# Side-chain changes in a minibinder modelled against 5-carboxymethyl-2-hydroxymuconate Delta-isomerase

The starting design was a 67-residue helical minibinder that rested its second and third helices on a helical surface of the target, 5-carboxymethyl-2-hydroxymuconate Delta-isomerase from Phyllobacteriaceae. All structures and outcomes here were computed predictions, untested by experiment.

Target sequence: MPHITIEYSAGSSRRIDIDALARAVHSAAQSSGHFAPNVVRTFAQEANFSCVADEADDNCFVQIIMRMAPGRTREVRKEISQLVFAAAAYAVAKELERGRLGLRIDITESDPELSVSRNTLPL

Starting binder sequence: GEEEKRTAFRAEFATLNVPQALLEFLDLLNRLVDAREAGADPDIILTFRVAAETAYDRIDEINRAAQ

In silico complex, binder last:
Amino acid sequence: MPHITIEYSAGSSRRIDIDALARAVHSAAQSSGHFAPNVVRTFAQEANFSCVADEADDNCFVQIIMRMAPGRTREVRKEISQLVFAAAAYAVAKELERGRLGLRIDITESDPELSVSRNTLPL
Amino acid sequence: GEEEKRTAFRAEFATLNVPQALLEFLDLLNRLVDAREAGADPDIILTFRVAAETAYDRIDEINRAAQ
């Protein structure tokens, strides 16, 4: 069930390999051991317009929002966020070193009474 | 020196799998950032930088081998 949305500021794809970032984040979530196989969904999307900090042209910001079903402890959610964040940091390490990138992850939990889904994808 | 530190970290990280190396990399990156912000001793900053670079290289090594 986990859905991962990677949002990045306008123009970030010129410096960040978004495909590599999305794959690293997706793989980290799958390897965490806290989700059933093949249930992770990862999306990356560029902002149509963005203002980042002092608005210098080369500023980049990447935020990761991971939505999952409830039931995991706070400690487990922290472990997941740290592992997924580490994978993102690895994928964007060069841009972090340049000093013009912000990176963030937040975890949210869905309400199962308000969630409806049907999945015909192979397991 | 730098080369001695790099050799030691390579040995320390040689058995890590990808999740372990990722978490090690993140911890070292955070320590490096904190040390720089605190104006820590240059040798401490060097140690964390070399360690973080070595953890990064371990992840890259594993990923390349899997291709």

On binder helix 2, Pro19, Leu22, Leu23, Phe25 and Leu26 covered a largely nonpolar stretch from target Gln82 to Tyr90. On helix 3, Tyr56 and Ile59 also met target Tyr90. Below, residues belong to the binder unless assigned to the target.

## Trial 1

Leu22, which lay against target Leu83, Ala86, Ala87 and Tyr90, was changed to His, and Leu29, which grazed target Leu96, to Glu. The pair was predicted to make a far worse binder and was discarded. No reliable pose emerged, possibly because polar side chains are costly to bury against nonpolar ones.

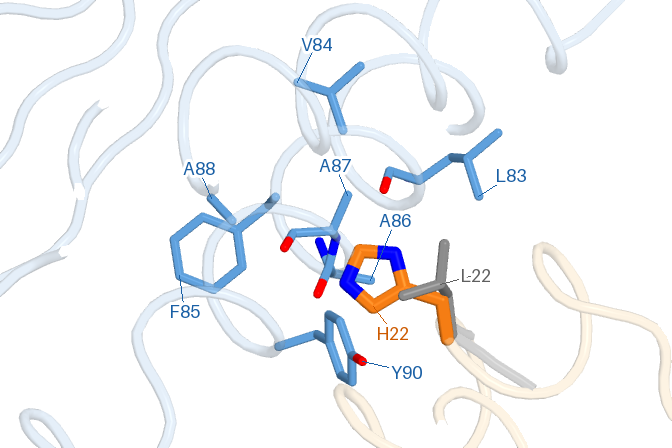
Overlay of Leu22 to His near target Leu83, Ala86, Ala87 and Tyr90, with the old side chain gray, the new one orange and target residues blue. The close-ups each come from a single predicted structure, whose polar contacts are dashed; a bond that most other predictions lack is treated as absent in the text.

## Trial 2

Leu22 was changed to Glu, Leu26 to Gly and Ile59 to Gln. Beside the Leu22 patch, Leu26 had covered target Phe85 and Ala86, and Ile59 target Tyr90. Swapped into the running best, the changes severely impaired predicted binding and were dropped. The binder could not be placed with confidence, plausibly because so much hydrophobic surface had been removed.

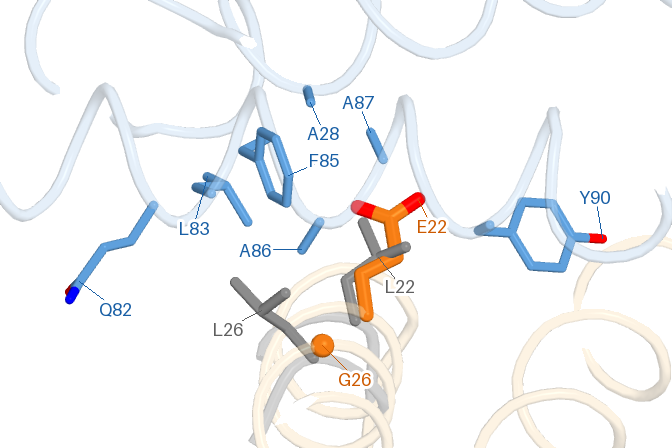
Overlay of Leu22 to Glu and Leu26 to Gly near target Leu83, Phe85 and Ala86.

## Trial 3

Leu29, at the edge of target Leu96, was changed to Ala, and Ile59, against target Tyr90, to Val. The pair appeared to weaken modelled binding greatly, so the starting design stood. The pose was uncertain, and the modest contacts of the original residues did not explain so large a loss.

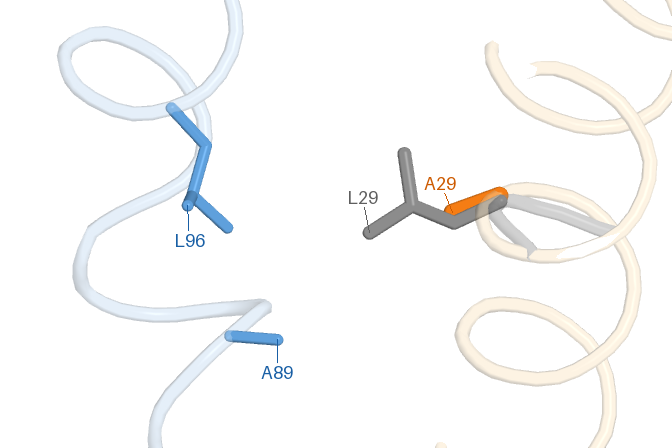
Overlay of Leu29 to Ala near target Ala89 and Leu96.

## Trial 4

Leu22, in the middle of the nonpolar patch, was changed to Val, and Tyr56, against target Tyr90 and Ala93, to His. Predicted affinity improved, and the variant became the running best.

The binder shifted, placing Val22 on target Gln82 and Leu83 and His56 on target Tyr90. Phe25, Leu32 and Val33 gained contacts with target Ala86, Glu97 and Leu96, respectively, while Leu23 and Ile59 lost theirs. The benefit may have come from this reseating, and neither change could be credited alone.

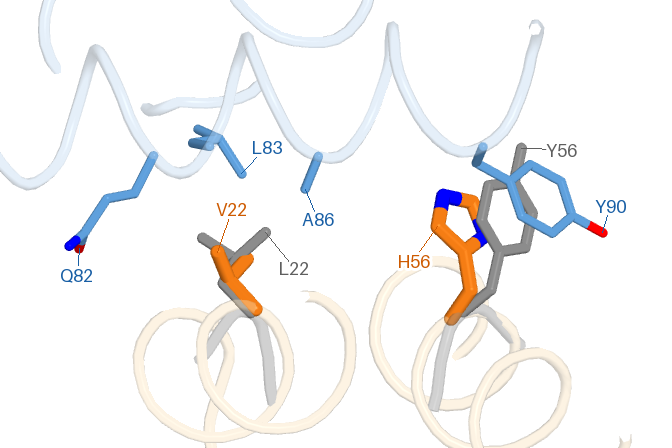
Overlay of Leu22 to Val and Tyr56 to His near target Gln82, Leu83 and Tyr90.

## Trial 5

Leu26 was changed to His, Arg36 to Lys and His56 to Tyr. Leu26 had touched target Gln82, Phe85 and Ala86, Arg36 on helix 2 had formed a salt bridge with target Glu97, and His56 had met target Tyr90. Applied to the running best, the set strongly disfavored computed binding and was not kept.

His26 added a hydrogen bond to the backbone of target Gln82, and Tyr56 covered target Ala86, Ala87 and Tyr90, but Lys36 scarcely reached target Glu97. The lost salt bridge and a polar ring at position 26 may have outweighed the added contacts.

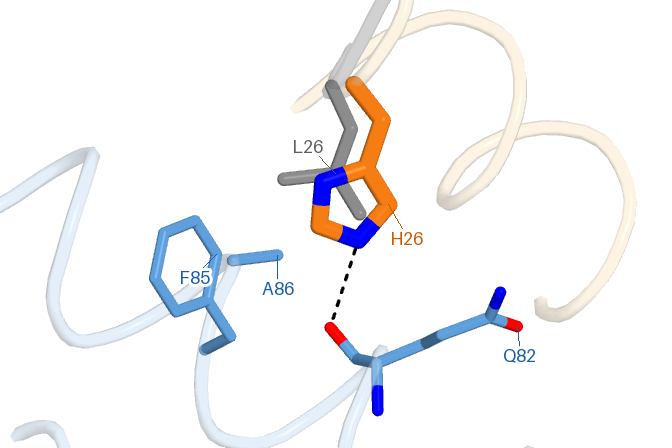
Leu26 to His beside target Gln82, Phe85 and Ala86.

## Trial 6

Leu29, in light contact with target Ala89 and Leu96, was changed to Tyr. The modelled interface was far worse than that of the running best, which was retained. The binder took a different pose, with Tyr29 against target Leu83 and hydrogen-bonded to target Glu79. This suggested that the previous seating did not readily accommodate the larger ring.

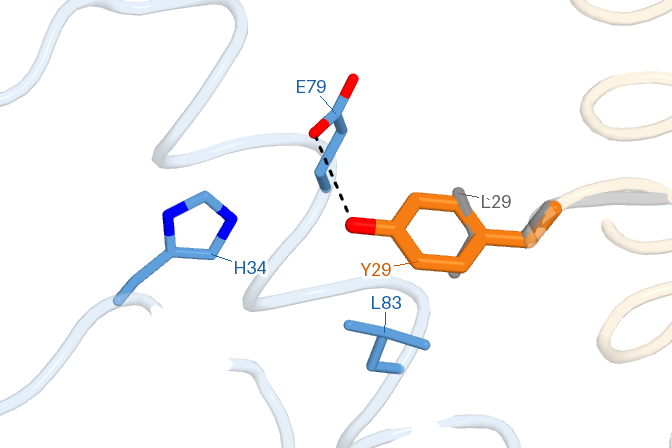
Overlay of Leu29 to Tyr near target His34, Glu79 and Leu83.

## Trial 7

Leu32 was changed to Tyr, Val33 to Asn and His56 to Val, replacing contacts with target Glu97, Leu96 and Tyr90, respectively. The variant was predicted to be a much poorer binder and was set aside. It had no dependable pose, perhaps because packing on both helices was disturbed together.

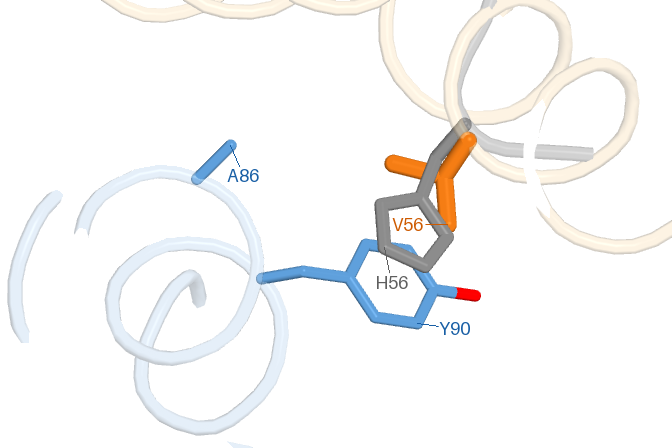
Overlay of His56 to Val near target Ala86 and Tyr90.

## Trial 8

Val18 was changed to Phe, Val22 to Leu and Ile59 to Val. Val18, early in helix 2, had brushed target Leu83, Val22 had touched target Gln82 and Leu83, and Ile59 had lacked a steady partner. Introduced into the running best, the changes boosted predicted binding and were carried forward.

The pose shifted again. Phe18 reached target Ser27 and Ala28, Leu22 regained its original contacts, and Val59 met target Tyr90. Pro19 and Leu23 settled on target Leu83, while a few contacts were lost, including that of Leu32 with target Glu97. The larger side chains at 18 and 22 probably covered the surface more fully.

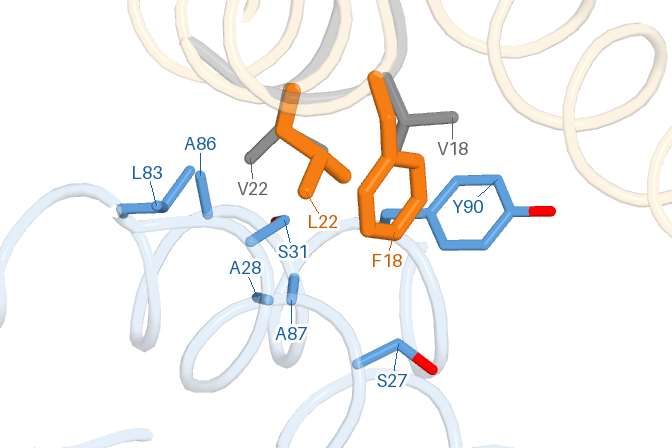
Overlay of Val22 to Leu and Val18 to Phe near target Ser27, Ala28, Leu83 and Tyr90.

## Trial 9

Pro19, against target Leu83, was changed to Ser; Leu26, against target Phe85 and Ala86, to Val; and Arg36, paired with target Glu97, to Gly. Together they appeared to impair modelled binding severely and were rejected. No trustworthy pose was found. Reduced packing, the missing charge and a more flexible helix could each have contributed.

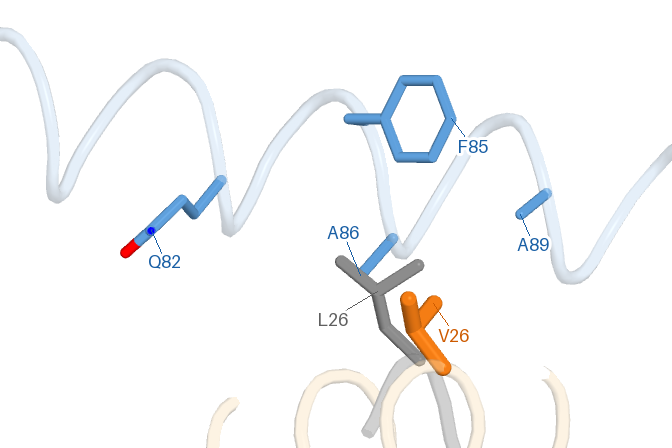
Leu26 to Val beside target Gln82, Phe85, Ala86 and Ala89.

## Trial 10

Leu22, again on target Leu83, Ala86, Ala87 and Tyr90, was changed to Val alone. Predicted affinity fell sharply, and Leu stayed. The binder had no well-defined placement, suggesting that this seating needed the reach of leucine. Val had been acceptable in trial 4, but with different neighbors and a shifted pose.

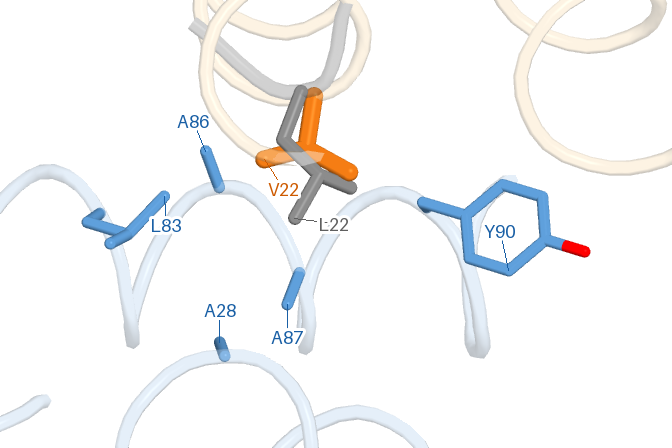
Leu22 to Val beside target Leu83, Ala86, Ala87 and Tyr90.

## Trial 11

Leu23 was changed to Val, Phe25 to Ile and Leu29 to Ile. Leu23 had contacted target Gln82 and Leu83, Phe25 target Ala89 and Tyr90, and Leu29, faintly, target Ala89 and Leu96. In the running best, the combination heavily disfavored computed binding and was dropped. The pose was unresolved. All three replacements were beta-branched, which may have strained helix 2 and altered its packing face.

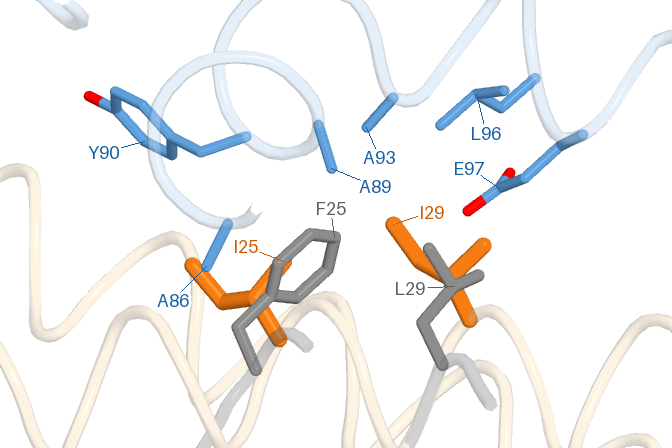
Phe25 to Ile and Leu29 to Ile beside target Ala89, Tyr90 and Leu96.

## Trial 12

Leu22 was changed to Gly and Leu23 to Pro, where both had leaned on target Leu83 and its neighbors. The predicted interface was much poorer than that of the running best, and the pair was discarded. No credible pose remained, probably because glycine removed a central side chain and proline disrupted the helix.

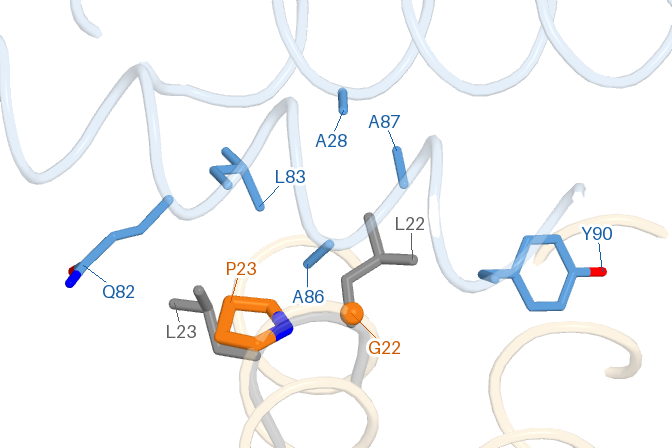
Overlay of Leu22 to Gly and Leu23 to Pro near target Gln82, Leu83 and Ala86.

## Trial 13

Phe25, on target Ala89 and Tyr90, was changed to Tyr; Asp27, with no stable target contact, to Ser; and Val59, on target Tyr90, to Ile. The set was predicted to be roughly neutral and was not adopted. Tyr25 and Ile59 kept the same partners and Ser27 made none, although Leu22 lost touch with target Tyr90. Similar shapes at 25 and 59 presumably preserved most of the packing.

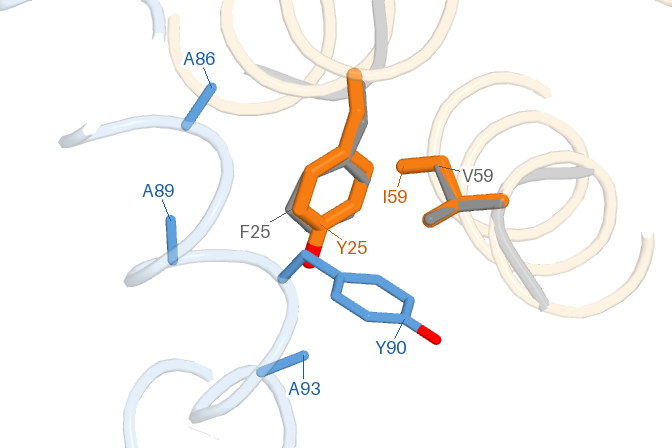
Phe25 to Tyr and Val59 to Ile beside target Ala89 and Tyr90.

## Trial 14

Leu29, still only skimming target Ala89 and Leu96, was changed to Tyr. Swapped into the running best, the change strengthened predicted binding and was kept. Tyr29 lay against target Leu96 and hydrogen-bonded to its backbone, apparently securing a loose edge. The same change had fared far worse in trial 6, so its value likely depended on the seating established in trial 8.

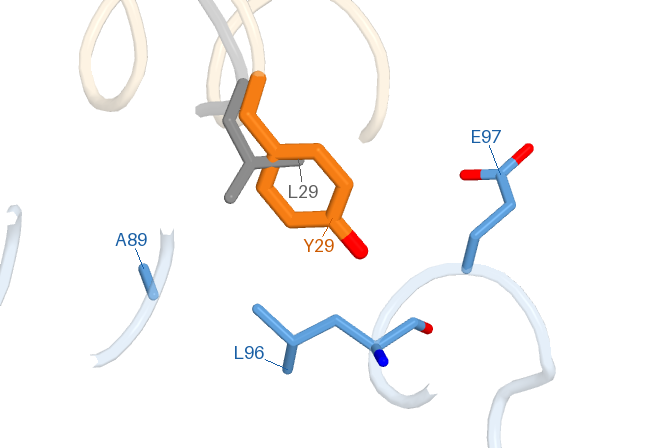
Leu29 to Tyr beside target Ala89, Leu96 and Glu97.

## Trial 15

Leu26, on target Phe85 and Ala86, was changed to Tyr; Tyr29, bonded to target Leu96, to Lys; and Val59, on target Tyr90, to Phe. The changes appeared to reduce modelled binding drastically and were not retained. Placement was unreliable, possibly reflecting crowding by the new rings and loss of the Tyr29 contact.

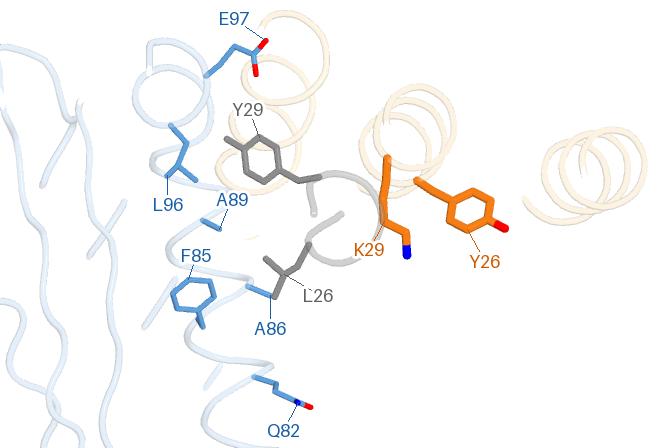
Overlay of Leu26 to Tyr and Tyr29 to Lys near target Phe85, Ala86 and Leu96.

## Trial 16

Glu4, on helix 1 without a steady target contact, was changed to Val; Phe18, on target Ser27 and Ala28, to Leu; and Phe25, on target Ala89, Tyr90 and Ala93, to Tyr. Predicted affinity declined, and the running best stood. Leu18 lost target Ala28 and Tyr25 lost target Ala93, although Pro19 gained target Ser31. Thinner coverage of these alanines was a plausible cause, but no change was isolated.

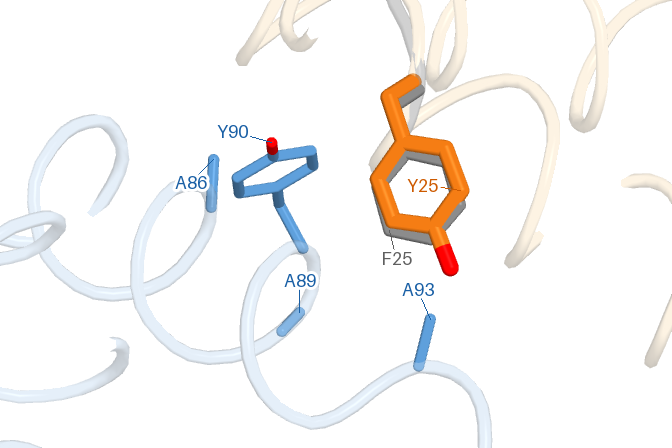
Phe25 to Tyr beside target Ala89, Tyr90 and Ala93.

## The final design and the target's preferences

The best design came from trial 14 and was predicted to bind far better than the start. It carried Val18 to Phe, Leu29 to Tyr, Tyr56 to His and Ile59 to Val.

Final binder sequence: GEEEKRTAFRAEFATLNFPQALLEFLDLYNRLVDAREAGADPDIILTFRVAAETAHDRVDEINRAAQ

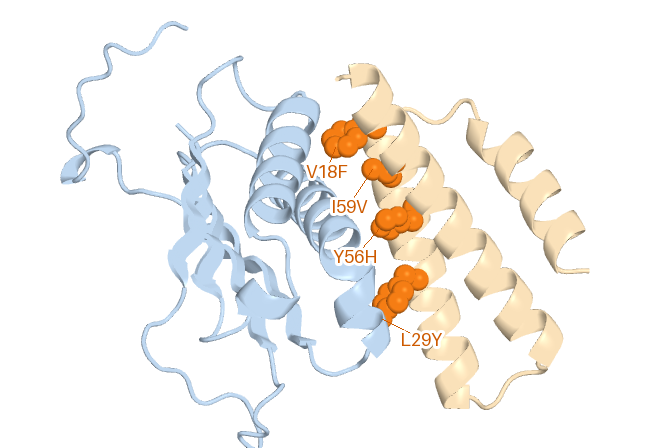
The final complex, with the target pale blue, the binder pale orange and side chains that differ from the start as orange spheres.

The predictions favored a hydrophobic face on helix 2 over the target's alanine-rich helix. Leu22 sat at its center, flanked by Pro19, Leu23, Leu26 and an aromatic ring at 25. Phe18 extended this face to target Ser27 and Ala28, while at the other end Tyr29 bonded to the backbone of target Leu96 and Arg36 paired with target Glu97. In the confidently modelled final interface, helix 3 gathered around target Tyr90, with a small aliphatic residue at 59 and hydrogen bonds from His56 (to the backbone), Asp60 and Asn63.

The predictions disfavored shortening Leu22 in this seating. They also disfavored combinations that put polar residues at 22 or 26, gave up the salt bridge, or added glycine, proline or several beta-branched residues to helix 2. Preferences at 22 and 29 varied with the surrounding design, so each was best judged in the pose it would occupy.